The target is an Immunity protein 35 domain-containing protein from Pseudonocardiaceae.

Target sequence: MTDDTSNDTSNDISDLKAAEFVKAQAPRLFAAIVTKLGEDASTIIGWGMEFKDSTAYMVSADGRNQYFLAEAENALMYIRSGPDVVPDIVWVSPVSGEAEVDA

Starting nanobody, numbered sequentially: QVQLVETGGGLVQPGGSLRLSCTASGFTRPIRLATWYRQAPGKQRELVAVINDYTGSINYTDSVRGRFTISRDNTKNMVYLQMNSLKPEDTAVYYCNVAGVNSWGQGTQVTVSS

In silico complex, binder last:
Amino acid sequence: MTDDTSNDTSNDISDLKAAEFVKAQAPRLFAAIVTKLGEDASTIIGWGMEFKDSTAYMVSADGRNQYFLAEAENALMYIRSGPDVVPDIVWVSPVSGEAEVDA
Amino acid sequence: QVQLVETGGGLVQPGGSLRLSCTASGFTRPIRLATWYRQAPGKQRELVAVINDYTGSINYTDSVRGRFTISRDNTKNMVYLQMNSLKPEDTAVYYCNVAGVNSWGQGTQVTVSS
């Protein structure tokens, strides 16, 4: 007797549950950017992720510096800005840990 | 979700003043870095004013320095732009932003003409 449908169905359900679990736990991806006064163009200077407890980790775009942050917005304290340069945080992904279900 | 709503625009004569307001609905942290942009017809949007509490700095483009003042009130989740000595070249739609907010409001139209 062959039993190929139950194995495939079980594996599919398990893979979906794991994927949903990971999505519910995923940190939020963000970029740190700068924009010059008088202009619209922005430059990415770092990439980071914010965890569910609000702490964050960021690496500079050139890979040379790492930042452990109490929250993602604290990245703005460490971005070196000239007098004409304005930093910001841009979130890349939607609210990943807040899908349509309760945590 | 944070929503930005700009108000206070209008029609004003050269030399006049307007005070723009921006409400950051749903923003639950103190506003520590806020900006104003403007976009005139046929031009690219430009960043004209910034208040940055992280560095303790306030800055403006040369075209508005001395005439515009950015401020904010964290008890009301508000950002302001006081615009004095308005000129026809200040005619634009004005947008606020708050660091970490990825959305734009509808903006508020400022028209300076005699």
């Amino acid at each position: 007797m062959t039993d190929d449908t139950s194995n495939d169905t079980s594996n599919d359900i398990s893979d979906l549950k794991a994927a949903e679990f990971v999505k519910a736990q995923a940190p939020r991806l963000f970029a740190a950017i700068v924009t010059k006064l008088g202009e619209d163009a922005s430059t990415i200077i770092g990439w980071g992720m914010e965890f569910k407890d609000s702490t964050a980790y960021m690496v500079s775009a050139d890979g040379r510096n790492q930042y452990f942050l109490a929250e993602a917005e604290n990245a703005l304290m460490y971005i070196r800005s000239g007098p004409d340069v304005v930093p910001d945080i841009v979130w890349v992904s939607p609210v990943s840990g807040e899908a349509e279900v309760d945590a | 979700q944070v929503q930005l709503v700009e108000t206070g625009g209008g029609l004003v004569q050269p030399g006049g003043s307007l005070r723009l307001s921006c409400t950051a609905s749903g923003f639950t942290r103190p506003i520590r870095l806020a900006t104003w942009y403007r976009q005139a017809p046929g031009k690219q949007r430009e960043l004209v004013a910034v208040i940055n509490d992280y560095t303790g700095s306030i800055n403006y483009t040369d075209s508005v320095r001395g005439r515009f003042t950015i401020s904010r009130d964290n008890t009301k989740n508000m950002v302001y732009l006081q615009m004095n000595s308005l000129k026809p070249e200040d005619t634009a739609v004005y947008y606020c932003n708050v660091a970490g907010v990825n959305s734009w409001g509808q903006g508020t139209q400022v028209t300076v003409s005699s």

None of these binders has been made or tested, so all structures and binding effects are predictions.

## Round 1: All three CDRs

Were the binder to take on R29Y + N52W + N102Y, the predicted result would be a large loss of binding. Binder R29 forms a salt bridge with target E73, and N102 hydrogen-bonds to the backbone of target W91, while N52 only grazes target P87. The variant has no reliable pose, but losing a charge pair while adding three aromatic side chains is a plausible cause. The starting design remains the current lead.

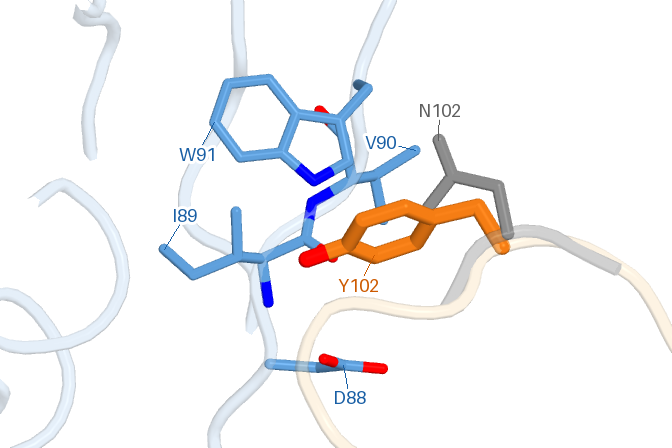
N102Y overlaid on the earlier pose near target D88, I89, V90 and W91, with the old side chain gray, the new one orange and the target blue. Dashes in these pictures mark polar contacts in a single prediction; some don't hold up in repeat predictions, and the text doesn't count them.

## Round 2: CDR2 and CDR3

In the modelled complex, Y54F + N97G + V98I is roughly affinity-neutral and is not kept. Without its hydroxyl, binder position 54 loses a hydrogen bond to target E73 but still rests against E73, L76 and M77. Binder positions 97 and 98 at most brush target D88. The ring may matter more than the hydroxyl, although new salt bridges from binder R32 to target E71 and E73 could be masking a cost.

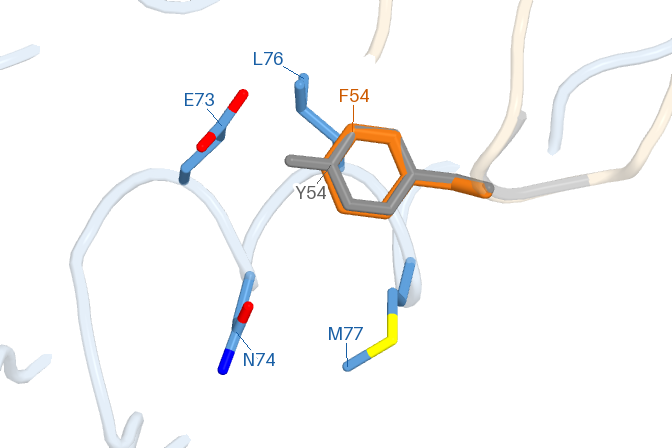
Y54F beside target E73, L76 and M77.

## Round 3: Positions 33, 52 and 54

Next to the current lead, L33F + N52T + Y54R is predicted to bind far worse. Binder L33 sits against target L76 and P87, where phenylalanine may be too bulky, and arginine removes the ring covering target L76 and M77. N52 has little contact to lose. With no dependable pose, the blame cannot be divided.

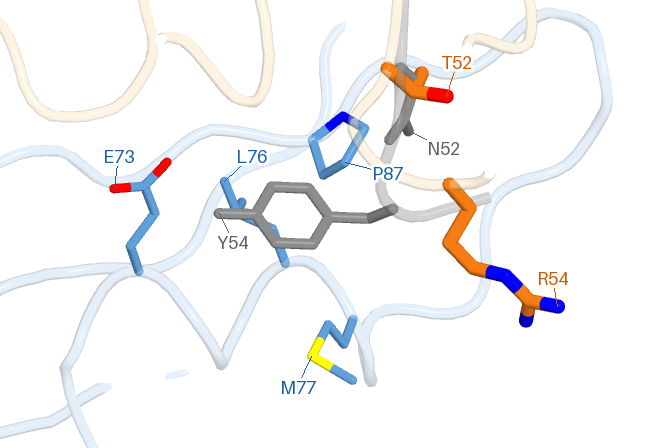
Y54R and N52T overlaid on the earlier pose near target E73, L76, M77 and P87.

## Round 4: Positions 50 and 100

With V50I + G100N, the computed association seems to deteriorate sharply. Binder V50 touches target V86, and the backbone of G100 hydrogen-bonds to target D88 and W91. Both changes add volume along the same target strand, so crowding is possible, but there is no convincing complex to inspect.

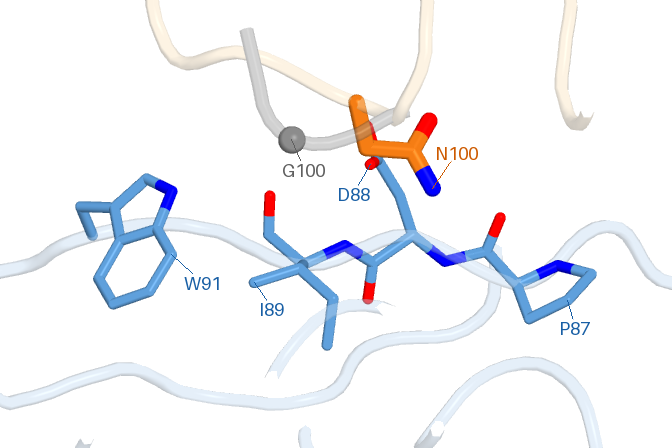
G100N overlaid on the earlier pose near target P87, D88, I89 and W91.

## Round 5: Positions 33, 50 and 100

Giving the binder L33V + V50I + G100N is predicted to improve binding, and this becomes the current lead. Binder N100 retains the backbone bond to target D88, hydrogen-bonds to E73 and W91, and lies against I89. Binder I50 still meets target V86, while V33 keeps target L76 but releases P87. The pose shifts, giving binder N102 a bond to the target I89 backbone and costing framework contacts with target T35 and G38.

Only L33V separates this variant from round 4, so the shorter side chain rescues that pair, perhaps by letting the binder settle differently.

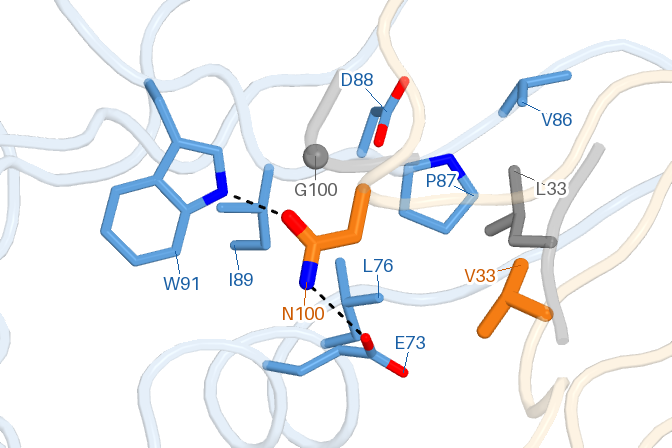
G100N and L33V among target E73, L76, P87, D88, I89 and W91.

## Round 6: Positions 35, 52 and 54

For the complex, T35S + N52K + Y54W is predicted to be strongly affinity-reducing. In the current lead, binder T35 contacts target V86, N52 hydrogen-bonds to target S81, and Y54 hydrogen-bonds to target E73 while covering L76 and M77. Two larger CDR2 residues might be hard to fit here, but the variant cannot be placed reliably and the cause stays open.

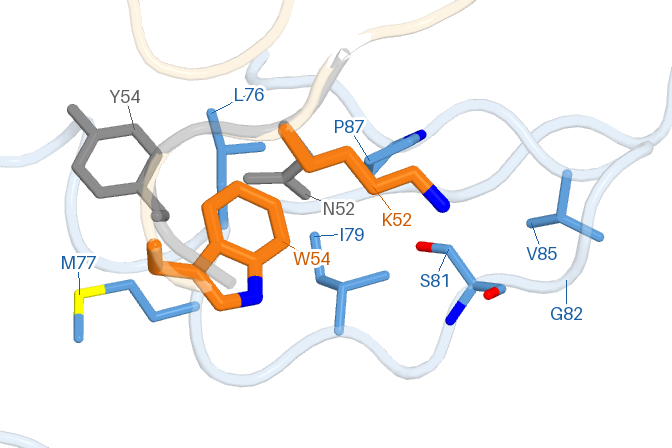
Y54W and N52K near target L76, M77, S81, G82 and V85.

## Round 7: Positions 35, 52 and 99

Compared with the current lead, T35K + N52T + A99G should bind much worse, by prediction, and no clear pose emerges. Lysine at binder 35 would bring a charge toward hydrophobic target V86, and threonine at 52 may miss target S81. Binder A99 makes only glancing contacts, though glycine could loosen CDR3.

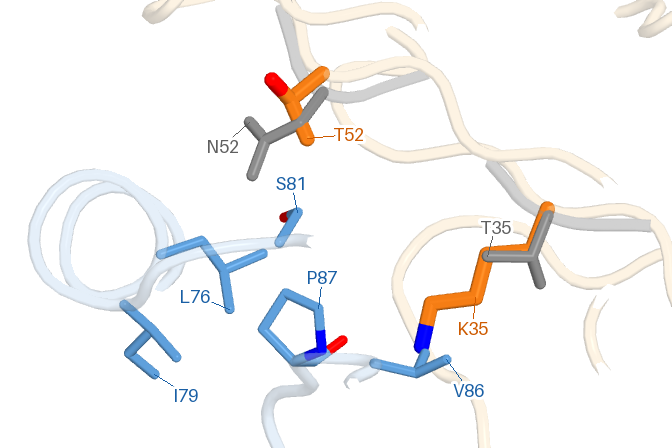
N52T and T35K overlaid on the earlier pose near target S81, V86 and P87.

## Round 8: Positions 32, 35 and 54

With R32K + T35S + Y54W, the modelled association seems to improve, and all three changes carry forward. Binder W54 gives up its contacts with target E73 and lies on L76 and M77, a hydrophobic helix surface suited to an indole. K32 skims target E73 as arginine did, and S35 eases away from target V86.

The pose shifts again, bringing binder V33 onto target P87 and framework R45 into a salt bridge with target D40. The gain may partly come from this repositioning. T35S and Y54W also appear in round 6, so their company evidently matters.

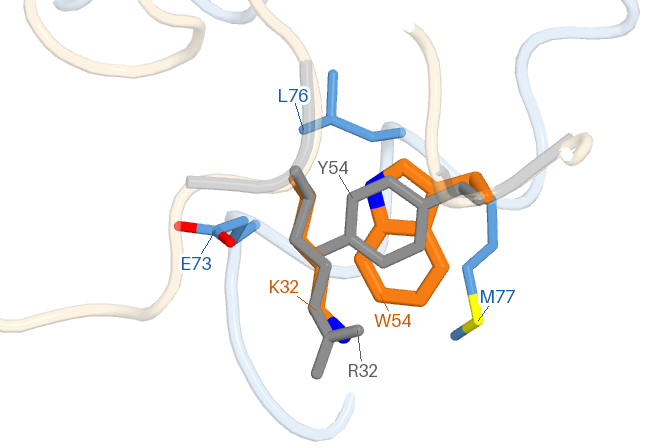
Y54W and R32K near target E73, L76 and M77, with the old binder overlaid on the new pose.

## Round 9: Positions 29, 99 and 102

Were the binder to adopt R29S + A99K + N102I, a large loss of binding would be expected. Serine cannot replace binder R29's salt bridges to target E71 and E73, nor can isoleucine supply N102's hydrogen bonds to the target I89 and W91 backbone. Lysine might complement target D88, but may not fit where binder A99 sits against it. No trustworthy pose is available to check.

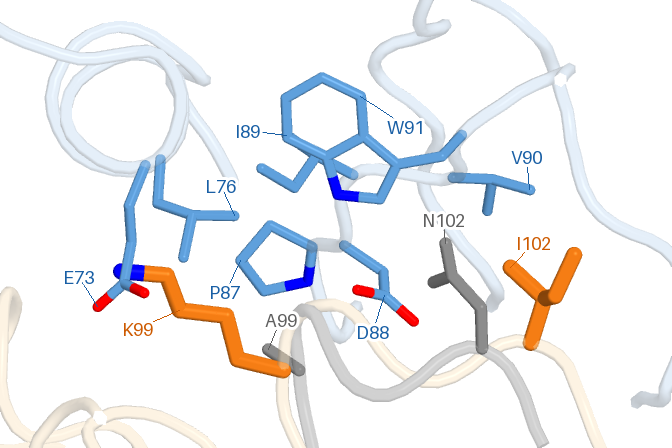
N102I and A99K overlaid on the earlier pose near target D88, I89, V90 and W91.

## Round 10: Along CDR2

I50M + T55P + N59Y is computed to reduce affinity heavily, leaving the pose uncertain. Binder I50 nestles among target L37, V85 and V86, and N59 hydrogen-bonds to target D84 and the P83 backbone. Flexible methionine and bulky tyrosine may spoil that fit. Binder T55 scarcely reaches target S81, but proline could distort the loop.

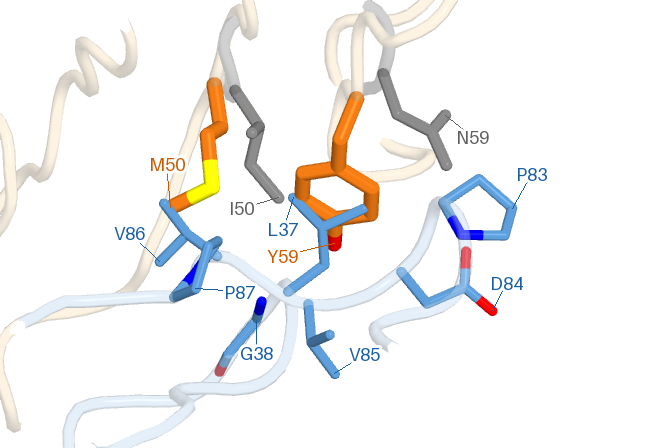
N59Y and I50M overlaid on the earlier pose near target L37, P83, D84, V85 and V86.

## Round 11: Positions 35, 52 and 100

Against the current lead, S35N + N52D + N100D is predicted to bind far worse, with no settled pose. Binder S35 and N52 touch the target only lightly, making N100D the natural suspect. Aspartate loses the amide's hydrogen-bond donor and would put a negative charge near target E73 and D88.

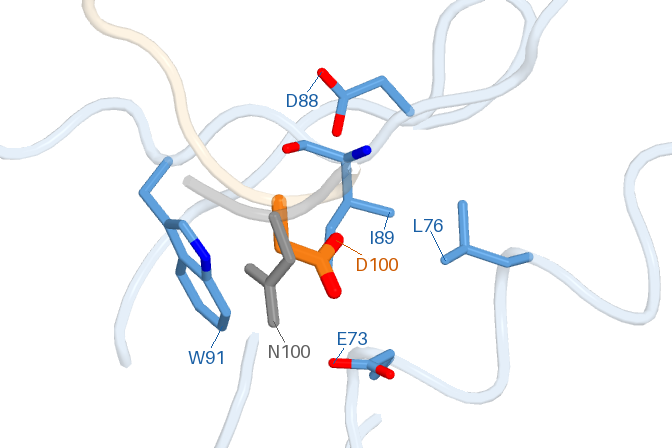
N100D overlaid on the earlier pose near target E73, D88, I89 and W91.

## Round 12: Positions 29 and 59

With R29P + N59D, the predicted association seems to weaken greatly. Proline removes the binder's salt bridges from position 29 to target E71 and E73. Aspartate at binder 59 would face target D84, probably turning a hydrogen bond into repulsion. Either could explain why no credible complex appears.

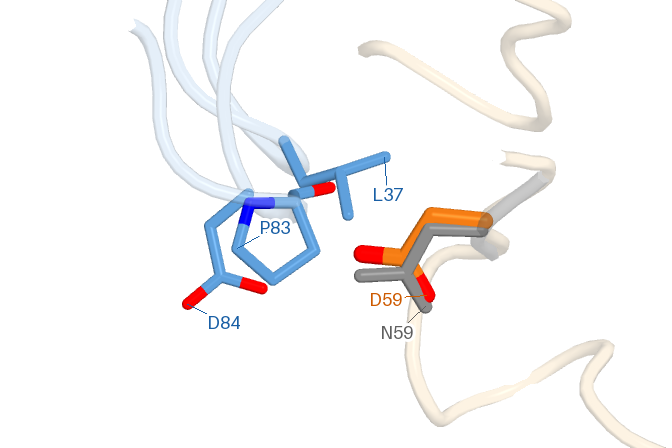
N59D overlaid on the earlier pose near target L37, P83 and D84.

## Round 13: Positions 29, 30 and 59

Introducing R29Y + P30H + N59M is expected to cause a large loss of binding. Binder position 29 again loses its charge, and methionine cannot reproduce N59's hydrogen bonds to target P83 and D84. Binder P30 hardly meets target E73 but may help shape CDR1. The variant's own placement is unresolved.

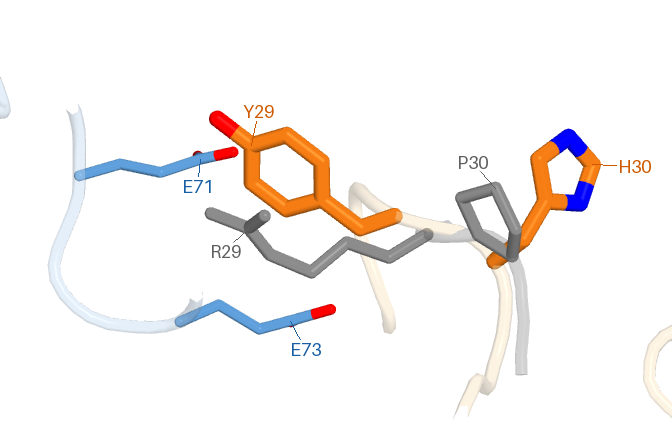
R29Y and P30H overlaid on the earlier pose near target E71 and E73.

## Round 14: Positions 52 and 55

In the modelled complex, N52K + T55D is affinity-enhancing and becomes the current lead. Where binder N52 only brushes target S81 and P87, the longer K52 hydrogen-bonds to the backbone of target G82 and V85, whose carbonyls suit its ammonium group. Binder position 55 goes from grazing target S81 to no stable contact.

The contacts point to lysine, but it is never tested alone. This design differs from round 6's variant only by R32K + T55D, so K52 does not guarantee a gain.

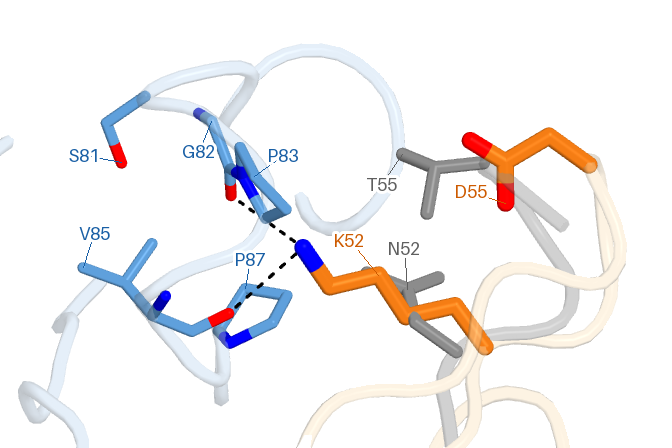
N52K and T55D near target S81, G82, V85 and P87.

## Round 15: Positions 33, 59 and 100

Next to the current lead, V33E + N59V + N100Y is predicted to bind much worse and has no reliable pose. Glutamate would put a charge where binder V33 meets target P87. Valine removes N59's hydrogen-bonding amide, and tyrosine is probably too large for N100's place between target E73, I89 and W91.

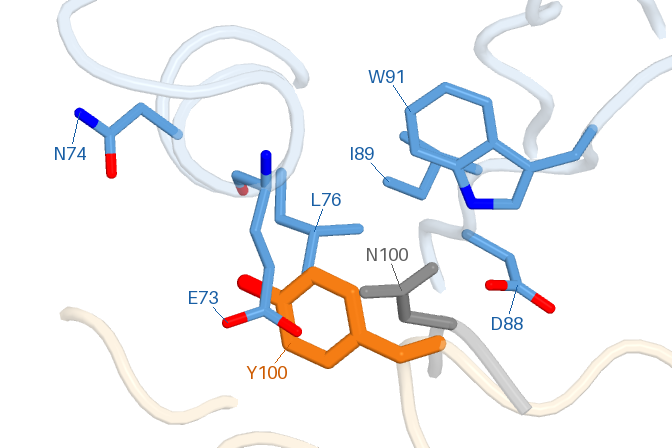
N100Y overlaid on the earlier pose near target E73, D88, I89 and W91.

## Round 16: Positions 27, 50 and 102

With F27W + I50V + N102L, the computed association seems to deteriorate severely. Binder V50 keeps target L37 and V86 but no longer reaches V85. Binder L102 still touches target V90 but loses the bonds to the I89 and W91 backbone, while position 27 stays peripheral. Packing of binder R29 on target E73 and of A99 on target D88 also disappears, so several losses probably add up.

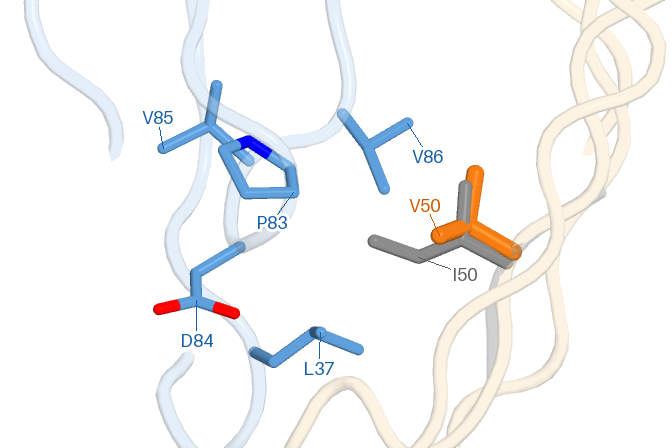
I50V beside target L37, V85 and V86.

## The final design

The best design comes from round 14 and carries R32K + L33V + T35S + V50I + N52K + Y54W + T55D + G100N. It is predicted to bind far better than the start, with moderate confidence in the interface.

Final sequence: QVQLVETGGGLVQPGGSLRLSCTASGFTRPIKVASWYRQAPGKQRELVAIIKDWDGSINYTDSVRGRFTISRDNTKNMVYLQMNSLKPEDTAVYYCNVANVNSWGQGTQVTVSS

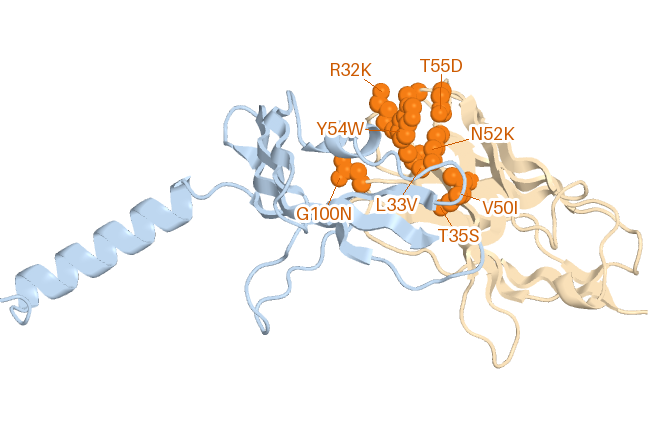
The whole final complex, with the target pale blue, the binder pale orange and side chains that differ from the start as orange spheres.

## What this target wants

The predictions favor positive binder residues facing the target's acids: R29 at E71 and E73, and R45 at D40. They also favor well-sized hydrophobic residues, with binder W54 on target L76 and M77, a compact V33 on P87, and L47 and I50 around L37 and V86.

Exposed target backbone supplies much of the rest. Binder L47 pairs its backbone with target G38 and E39, K52 and N59 bond to the stretch from G82 to V85, and N100 and N102 hold the strand from D88 to W91.

Avoid removing the charge at binder 29, or replacing the asparagines at 59, 100 and 102 with acidic, aliphatic or aromatic residues. Every such variant is predicted to bind far worse, though always alongside other changes. Judge changes in combination, since one shorter side chain can reverse the predicted outcome.